# A minibinder against a Bacteroidota TonB C-terminal domain-containing protein

The starting design was an 84-residue minibinder that lay against its target, a TonB C-terminal domain-containing protein from Bacteroidota, using a short strand and one face of its fourth helix. All structures and outcomes here are computed predictions, and none has been tested by experiment.

Target sequence: MIKKGILFVSILTMIISSPVNLDAQCKQFAKKSCKTGLTPYQHDGNYHAALLIEGEEAELYKTFYSDTDYRVGVCGANNLAYIEFKVIDSNGKVLYDNKLHDYEWKWDFILESSQQLKILVKVPVPSGQVEEPKEGCVAIMFGFRDS

Starting design: QVEYYLSILGKVAPDGPESPEEELEEIRRALEELERIVRFAPEKFKKLREQLEILEQSKTPEEYAAKRHELRKSAATLRRALAQ

Modelled complex:
């Protein structure tokens, strides 16, 4: 009786004591909290997510093809201030800066020519004094549809 | 100048760095430049240098990511101190 109970507890302890992969947590965040915002765009199957600390930047390069309708969205955990992002073309021109659009989390676009774009994300530091920098998951989500 | 080097310490590639060796060199240079410019926080720079040494000795991508995160936390604290 007691030996069987100890065995079950040991098994459960090993399972729950397994280290949680921070990358897996933020990809789960993207799946649970961000993916539905892509509708009606079809998700591209990638979860570009990371745990970011206030003041940090993330960048991602991705090739986009002409004549496809794309959605890009940047989604952050609720404990972070509104996430900033820019979409920058291969010539360095800023195509979209969400700060100029009331911190909108997504942008829809069609390119005239295929090119690599840079998605630059920044977690703002809130004004005022805080004791410790906050951190939370941030995801860059991509969707497409036929135009 | 200080913001540029701070951004290097906290730069994140969501899919991981393409070259950890190049990232480590970039971090090393940024720390050297920040320490040269910012002279009032020697203990914070000692901690950052020690964290970089540990990061350089990482054996797996998972260990690298964990140690990179610890260095990022220390850099974020430094960023906050410099903003005041």
């Amino acid at each position: 009786m007691i030996k069987k109970g100890i065995l079950f507890v040991s098994i459960l302890t090993m399972i729950i004591s397994s280290p949680v992969n921070l990358d897996a947590q933020c990809k789960q965040f993207a799946k649970k909290s961000c993916k539905t915002g892509l509708t009606p765009y079809q998700h591209d199957g990638n979860y570009h997510a990371a745990l970011l600390i206030e003041g940090e930047e993330a960048e991602l390069y991705k090739t986009f093809y002409s004549d496809t309708d794309y959605r890009v969205g940047v989604c952050g955990a609720n404990n972070l201030a509104y996430i900033e992002f820019k979409v920058i073309d291969s010539n360095g021109k800023v195509l979209y800066d969400n700060k100029l659009h009331d911190y909108e989390w997504k942008w829809d676009f069609i390119l005239e020519s295929s090119q690599q774009l840079k998605i630059l994300v920044k977690v703002p530091v809130p004004s005022g004094q805080v004791e410790e920098p906050k951190e939370g998951c941030v995801a860059i989500m991509f969707g497409f549809r036929d135009s | 100048q200080v913001e540029y080097y701070l951004s290097i310490l906290g730069k994140v590639a969501p899919d991981g760095p393409e070259s950890p060796e190049e990232e480590l060199e970039e971090i090393r240079r940024a720390l050297e430049e920040l320490e040269r410019i910012v002279r009032f926080a020697p203990e914070k720079f000692k901690k950052l240098r020690e964290q970089l040494e540990i990061l350089e000795q990482s054996k797996t991508p998972e260990e690298y990511a964990a140690k990179r995160h610890e260095l990022r936390k220390s850099a974020a604290t430094l960023r906050r101190a410099l903003a005041q």

In the binder's strand 1, V12 formed backbone hydrogen bonds with the target's E57 and E59 and rested its side chain on L52 and A58. In the next loop, P14 touched the target's H48 and A58, and D15 hydrogen-bonded to H48.

In helix 4, H69 lay against the target's L51 and I53 and hydrogen-bonded to E135. R72 made a salt bridge with the target's E56 and a hydrogen bond to the backbone of L51. K73, A76 and R79 touched the target's I53, P133 and G55, respectively. R80 paired with the target's E54 and leaned on V130 and P133 in a neighbouring loop.

All substitutions were in the binder. Each variant was made from the running best, which at first was the starting design.

## Helix 4 and the target's L51–E56 segment

Next to the running best, the A13→H/R72→N variant was predicted to bind the target worse. H13, in strand 1, lay against the target's E59, which alanine had only grazed. N72 still touched and hydrogen-bonded to the target's E56, but the salt bridge and the bond to the L51 backbone were gone. That loss is a plausible cause, although the two substitutions were not separated.

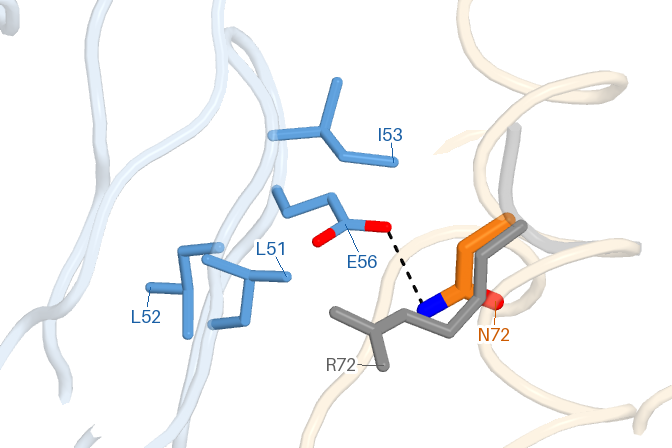
R72→N beside the target's L51, L52, I53 and E56, with the old side chain in gray, the new one in orange and target residues in blue. Here and below, any dashes link polar atoms that lie close in one sampled model; some don't hold up in repeat predictions, and the text doesn't count them.

It seemed from the prediction that the R72→D/R79→K variant bound much less strongly than the running best. The model could not place it on the target with confidence, so its contacts were unknown. Aspartate would bring a negative charge near the target's E56 and could be repelled. Lysine kept the charge at 79, where arginine had touched the target's G55, and its share of the loss was unclear.

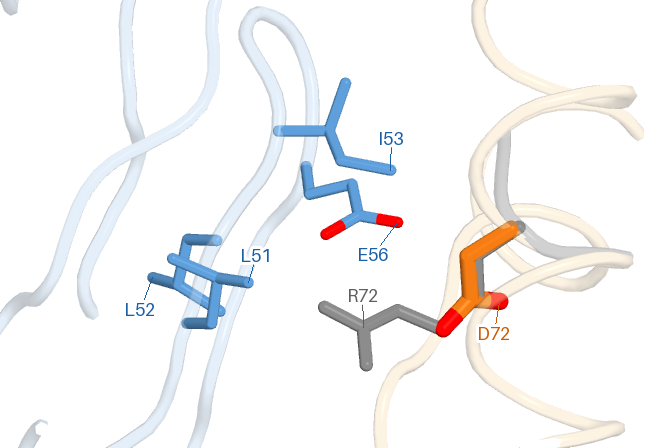
R72→D near the target's L51, I53 and E56, with the variant laid onto the earlier design's pose.

For R72→K/R80→H, predicted affinity was greatly diminished versus the running best, again without a reliable binding position. Lysine is positive, but it lacks the reach and the flat, branched tip with which arginine had engaged the target's E56 and L51 together. Histidine at 80, short and mostly neutral, would be unlikely to keep the salt bridge to the target's E54. Either substitution could have contributed.

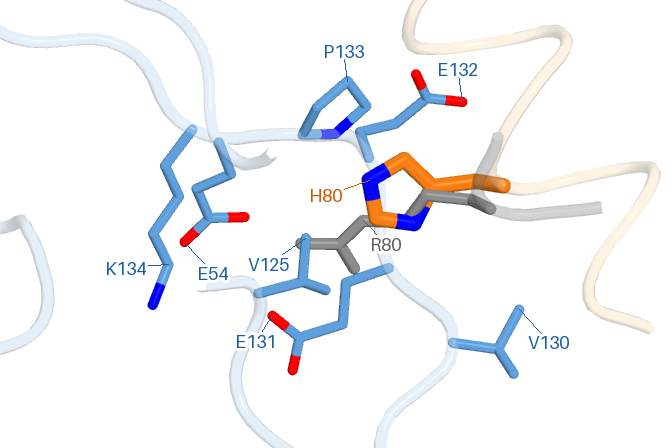
R80→H beside the target's E54, V125 and the loop from V130 to K134.

Compared with the running best, the R72→Q variant was predicted to bind far worse. No dependable complex emerged, and this time the loss belonged to position 72 alone. Glutamine can donate hydrogen bonds but cannot form a salt bridge with the target's E56, so polarity was apparently not enough. Why the earlier asparagine variant had suffered less was not explained by the contacts.

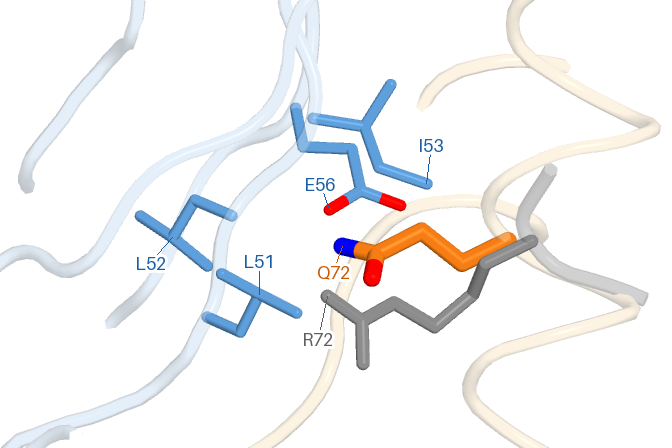
R72→Q near the target's L51, I53 and E56, with the variant laid onto the earlier design's pose.

## Helix 4 and the target's V130–E135 region

The E50→K/T77→V variant appeared in the model to bind about as strongly as the running best. Position 50, in helix 3, had no lasting contact with the target under either charge. In helix 4, T77 had brushed the target's P133, and V77 brushed E132 and P133. Both positions were probably too peripheral to matter, and neither substitution was kept.

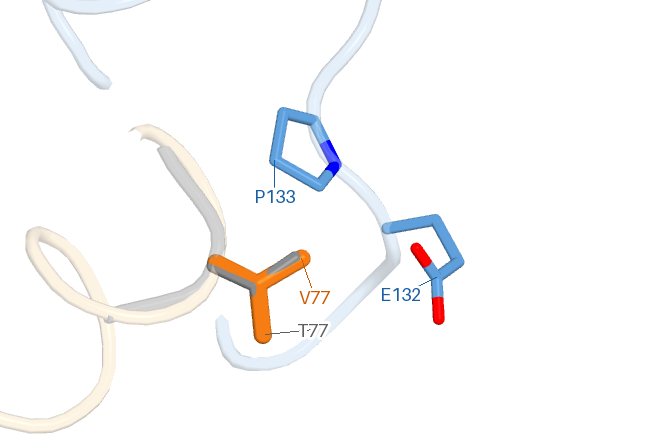
T77→V near the target's E132 and P133, with the old binder laid onto the new pose.

With K73→R, predicted affinity improved over the running best. Lysine had only lain against the target's I53. Arginine kept that contact and also reached the target's E135, resting against it and forming a salt bridge. The charge was unchanged, so the gain probably came from arginine's longer reach and broader tip. This variant became the running best.

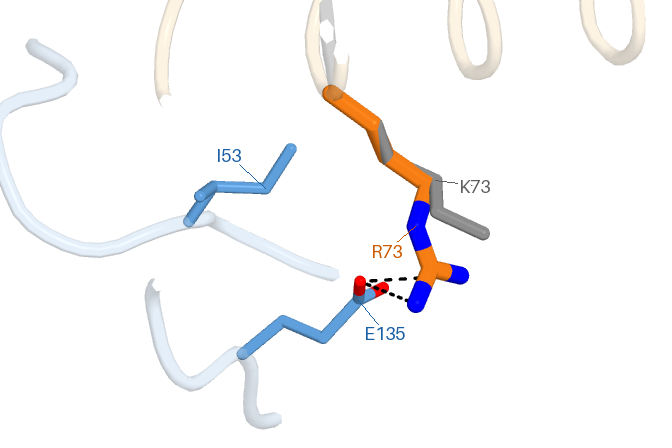
K73→R beside the target's I53 and E135.

Next to the running best, the H69→K/R72→K variant was computed to bind far worse, and its placement was uncertain. The binder's H69 had covered the target's L51 and I53 while hydrogen-bonding to E135, a combination that a flexible lysine might not reproduce. Since R72 was replaced too, the result said little about position 69 itself.

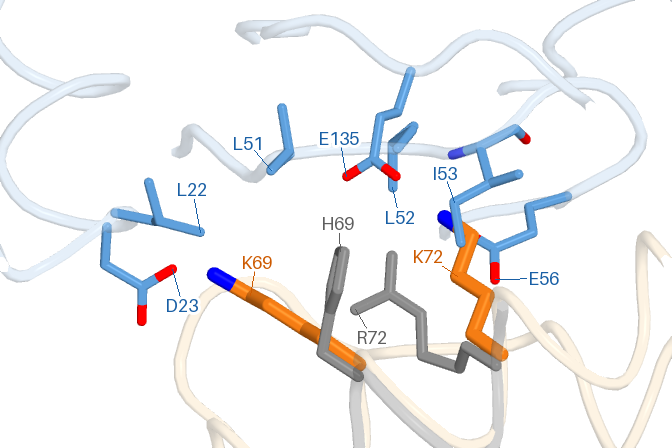
H69→K/R72→K near the target's L51, I53, E56 and E135, with the variant laid onto the earlier design's pose.

The prediction suggested that the H69→L/R72→D variant bound much less strongly than the running best. It too had no trustworthy position on the target. Leucine could suit the target's nonpolar L51 and I53, but its side chain cannot hydrogen-bond to E135. Aspartate again put like charges together near the target's E56, which might have been enough to explain the loss.

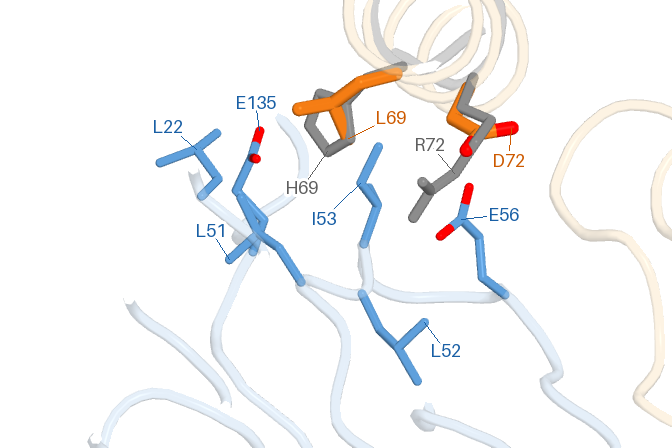
H69→L/R72→D near the target's L51, I53, E56 and E135, with the variant laid onto the earlier design's pose.

For R80→Y, computed affinity improved over the running best. In that design, R80 had paired with the target's E54, touched V125 and P133, and hydrogen-bonded to the E131 backbone. Tyrosine gave up these polar links and lay along the target's V130, E131, E132 and P133. A broad ring seemed to suit this loop better, even though the binder's H69 lost its contact with the target's I53. Y80 was carried forward.

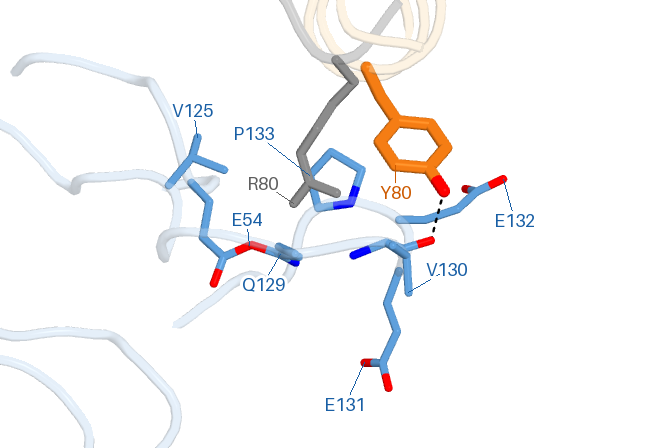
R80→Y beside the target's E54, V125 and the loop from Q129 to P133.

Relative to the running best, the R72→L variant was predicted to bind far worse. Leucine only skimmed the target's I53 and E56, and it could replace neither the salt bridge to E56 nor the hydrogen bond to the L51 backbone. In strand 1, K11 lost a salt bridge to the target's E59, and V12 came away from A58. Small gains at the binder's G10 and H69 evidently did not compensate.

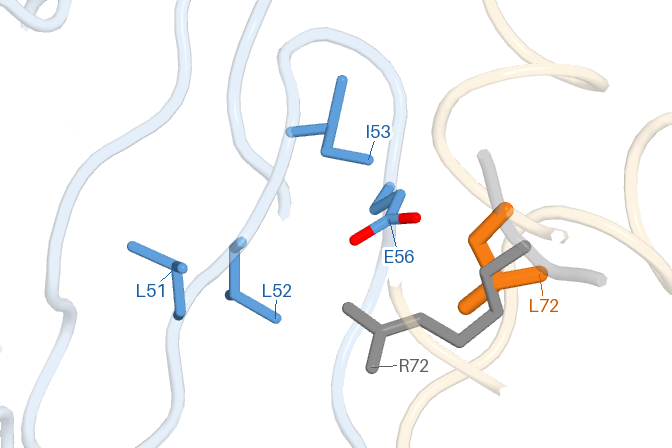
R72→L beside the target's L51, L52, I53 and E56.

## Strand 1 and its flanking residues

The G10→N/P14→I variant appeared, as modelled, to bind more strongly than the running best. At the end of helix 1, glycine had hardly met the target, whereas N10 touched and hydrogen-bonded to the target's E56. P14 had contacted the target's H48 and A58, while I14 reached a largely nonpolar patch of H48, A49, A50, L60 and I140. It also made a backbone hydrogen bond with the target's E59, plausibly because isoleucine has the amide hydrogen that proline lacks.

Elsewhere, R79 gained a hydrogen bond to the target's G55 backbone and K11 lost its salt bridge to the target's E59. Both substitutions were carried forward, and the credit could not be divided between them.

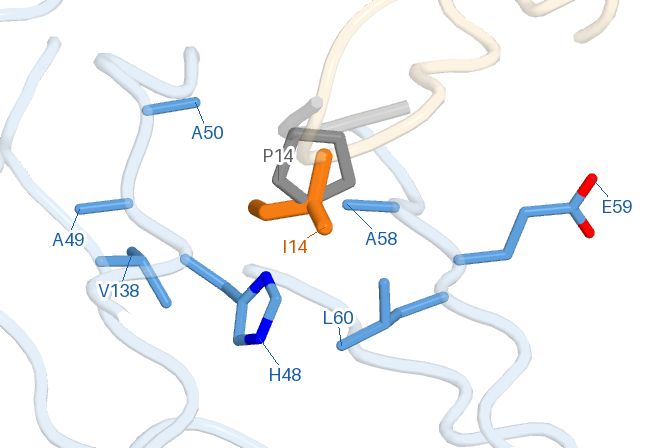
P14→I beside the target's H48, A49, A50, A58, E59 and L60.

With A13→P/S19→D, predicted affinity was diminished versus the running best. Position 13 only grazed the target's E59 before and after, and loop position 19 made no regular contact. However, the binder's N10 and R79 lost their hydrogen bonds to the target's E56 and G55, while N10 gained a backbone bond to E57. Proline may have strained the strand, but the direct contacts did not explain the result.

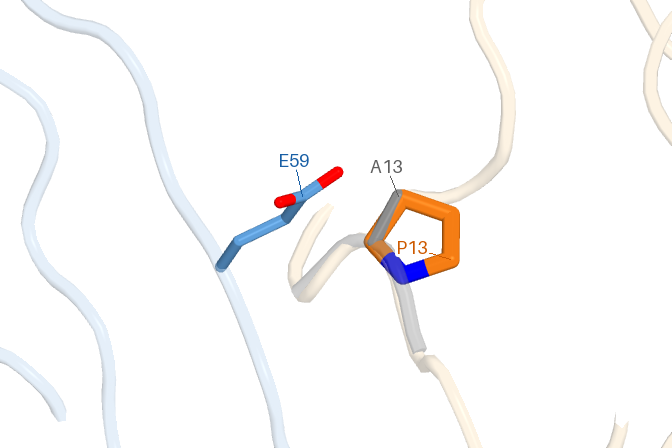
A13→P beside the target's E59.

The K11→H variant and the running best were predicted to bind the target about equally well. K11 had made only glancing contact with the target's E57, whereas H11 lay against E59 and hydrogen-bonded to it. The new bond may have just offset the loss of a positive charge near these glutamates. The running best was unchanged.

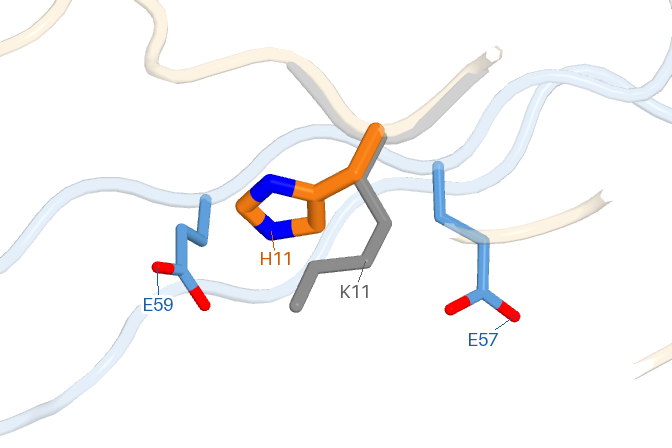
K11→H beside the target's E57 and E59.

It seemed from the model that the K11→H/V12→I variant bound more strongly than the running best. H11 now touched and hydrogen-bonded to both E57 and E59 of the target. I12 kept valine's backbone bonds and its contacts with the target's L52 and A58, and the binder's N10 added a backbone bond to the target's E57.

Because K11→H alone had made little difference, the gain pointed to I12 or to the pair acting together. Isoleucine is branched like valine, which suits a strand, and its extra carbon may have filled the nonpolar site more snugly. This variant became the running best.

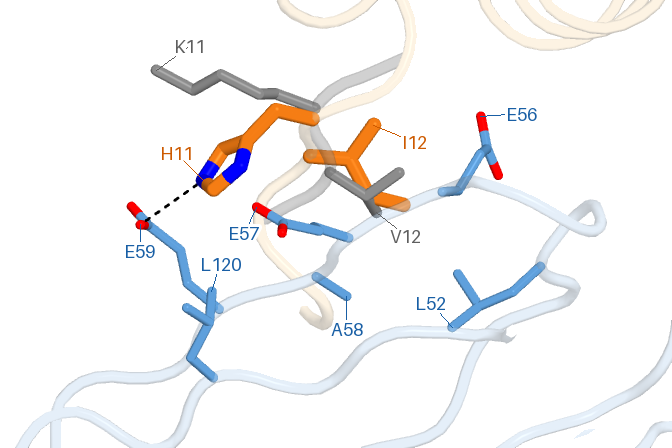
K11→H/V12→I beside the target's L52, E56, E57, A58, E59 and L120.

## Helix 4, the C-terminus and the strand edge

For Q84→E, predicted affinity stayed about level with the running best. The binder's terminal glutamine had rested on the target's V130. Glutamate drew back to a light touch, while the binder's Y80 picked up contact with V130, so the two shifts may have cancelled. The substitution was not kept.

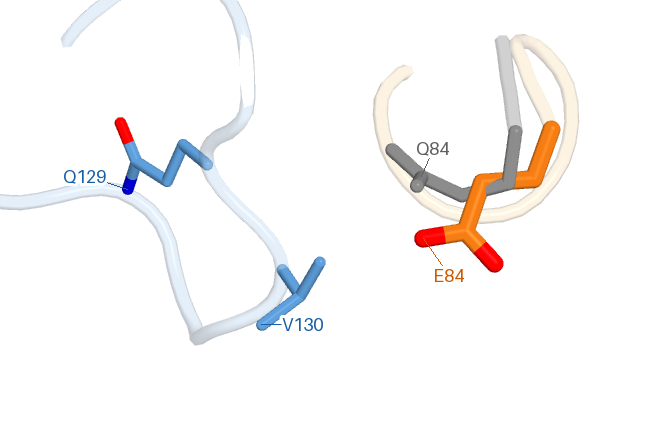
Q84→E beside the target's Q129 and V130.

Next to the running best, the N10→M/Y80→F variant was expected to bind worse. M10 touched the target's G55 and E56 and kept the backbone bond to E57, but lost the hydrogen bond to E56. In the running best, Y80 hydrogen-bonded to the target's E54, whereas F80, with no hydroxyl, only lay along the loop from Q129 to P133. Both substitutions removed a hydrogen bond to a glutamate, and either could have caused the decline.

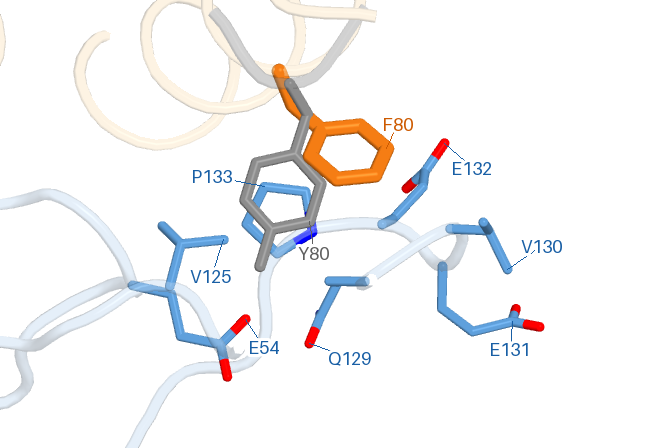
Y80→F beside the target's E54, V125 and the loop from Q129 to P133.

The prediction indicated that the R72→M variant bound much less strongly than the running best. Methionine was long enough to touch the target's E56, but it made neither the salt bridge nor the bond to the L51 backbone, which the binder's H69 now contacted by a hydrogen bond. The binder's N10 lost its hydrogen bond to the target's E56, and A76 left P133. Length without arginine's charged tip appeared insufficient.

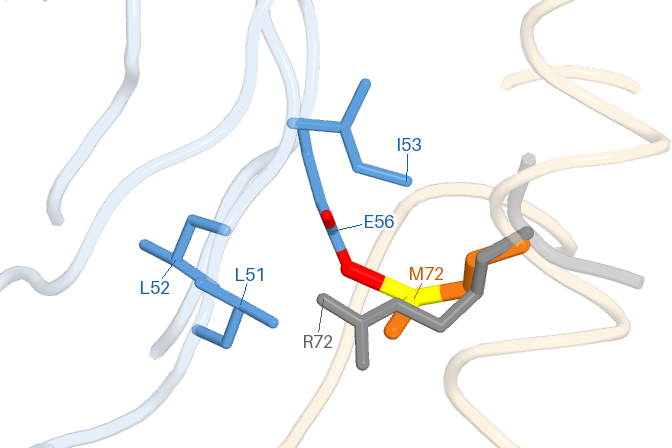
R72→M beside the target's L51, L52, I53 and E56.

With I12→H/R73→Y, predicted affinity fell far below that of the running best. H12 put a polar ring against the target's nonpolar A50, L52 and A58, and the binder's positions 10, 11 and 12 all lost their hydrogen bonds to the target's E57. Y73 touched the target's I53 and P133 and hydrogen-bonded to E132, but gave up the salt bridge to E135. Both parts of the interface were disturbed, so neither substitution could be blamed alone.

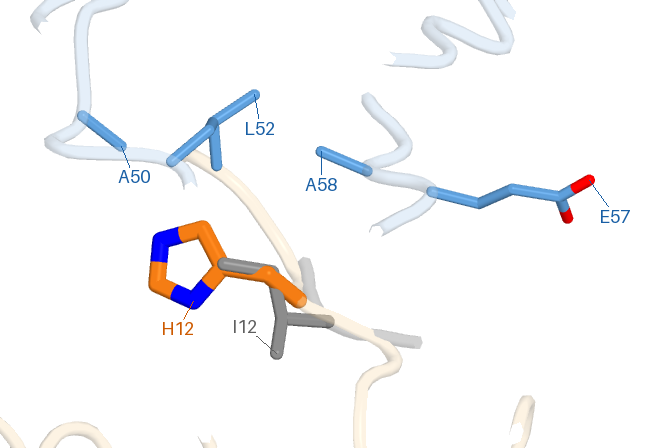
I12→H beside the target's A50, L52, E57 and A58.

## The final design

The best design overall carried G10→N/K11→H/V12→I/P14→I/K73→R/R80→Y. It was predicted to bind far better than the starting design, and its interface was modelled with confidence.

Final design: QVEYYLSILNHIAIDGPESPEEELEEIRRALEELERIVRFAPEKFKKLREQLEILEQSKTPEEYAAKRHELRRSAATLRYALAQ

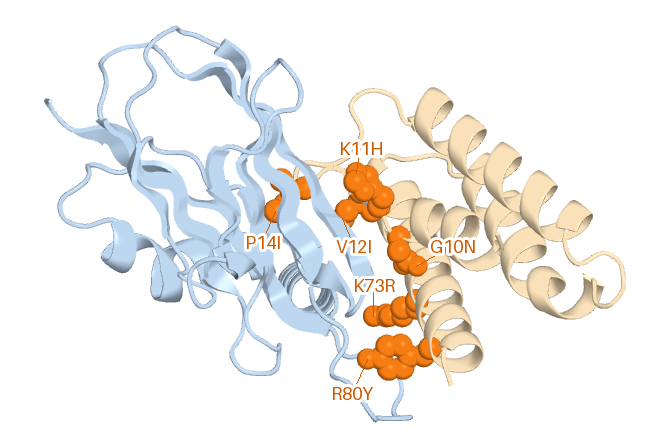
The whole final complex, with the target in pale blue, the binder in pale orange and side chains that differ from the start as orange spheres.

## What the target wants from a binder

The predictions favored arginine at binder position 72 most clearly, where it engaged both the target's E56 and the L51 backbone. Every variant that replaced it fared worse, whether with asparagine, aspartate, lysine, glutamine, leucine or methionine. They also favored arginine at 73, to span the target's I53 and E135, and tyrosine at 80, to cover the loop around P133 with a hydroxyl available for E54. H69 stayed at the interface but was never tested alone.

Along the strand, the predictions favored backbone pairing with the target's E57 and E59, with isoleucine at binder position 12 against L52 and A58 and at 14 against the patch around L60 and I140. Hydrogen-bonding side chains at 10 and 11, here asparagine and histidine, appeared to suit the target's glutamates, though these preferences came from paired substitutions.

Besides replacing R72, the changes to avoid on this evidence were a polar ring at 12, proline at 13, tyrosine at 73 and the loss of hydrogen-bonding groups at 10 and 80, each seen only alongside another substitution. The changes tried at binder positions 50, 77 and 84 made little predicted difference.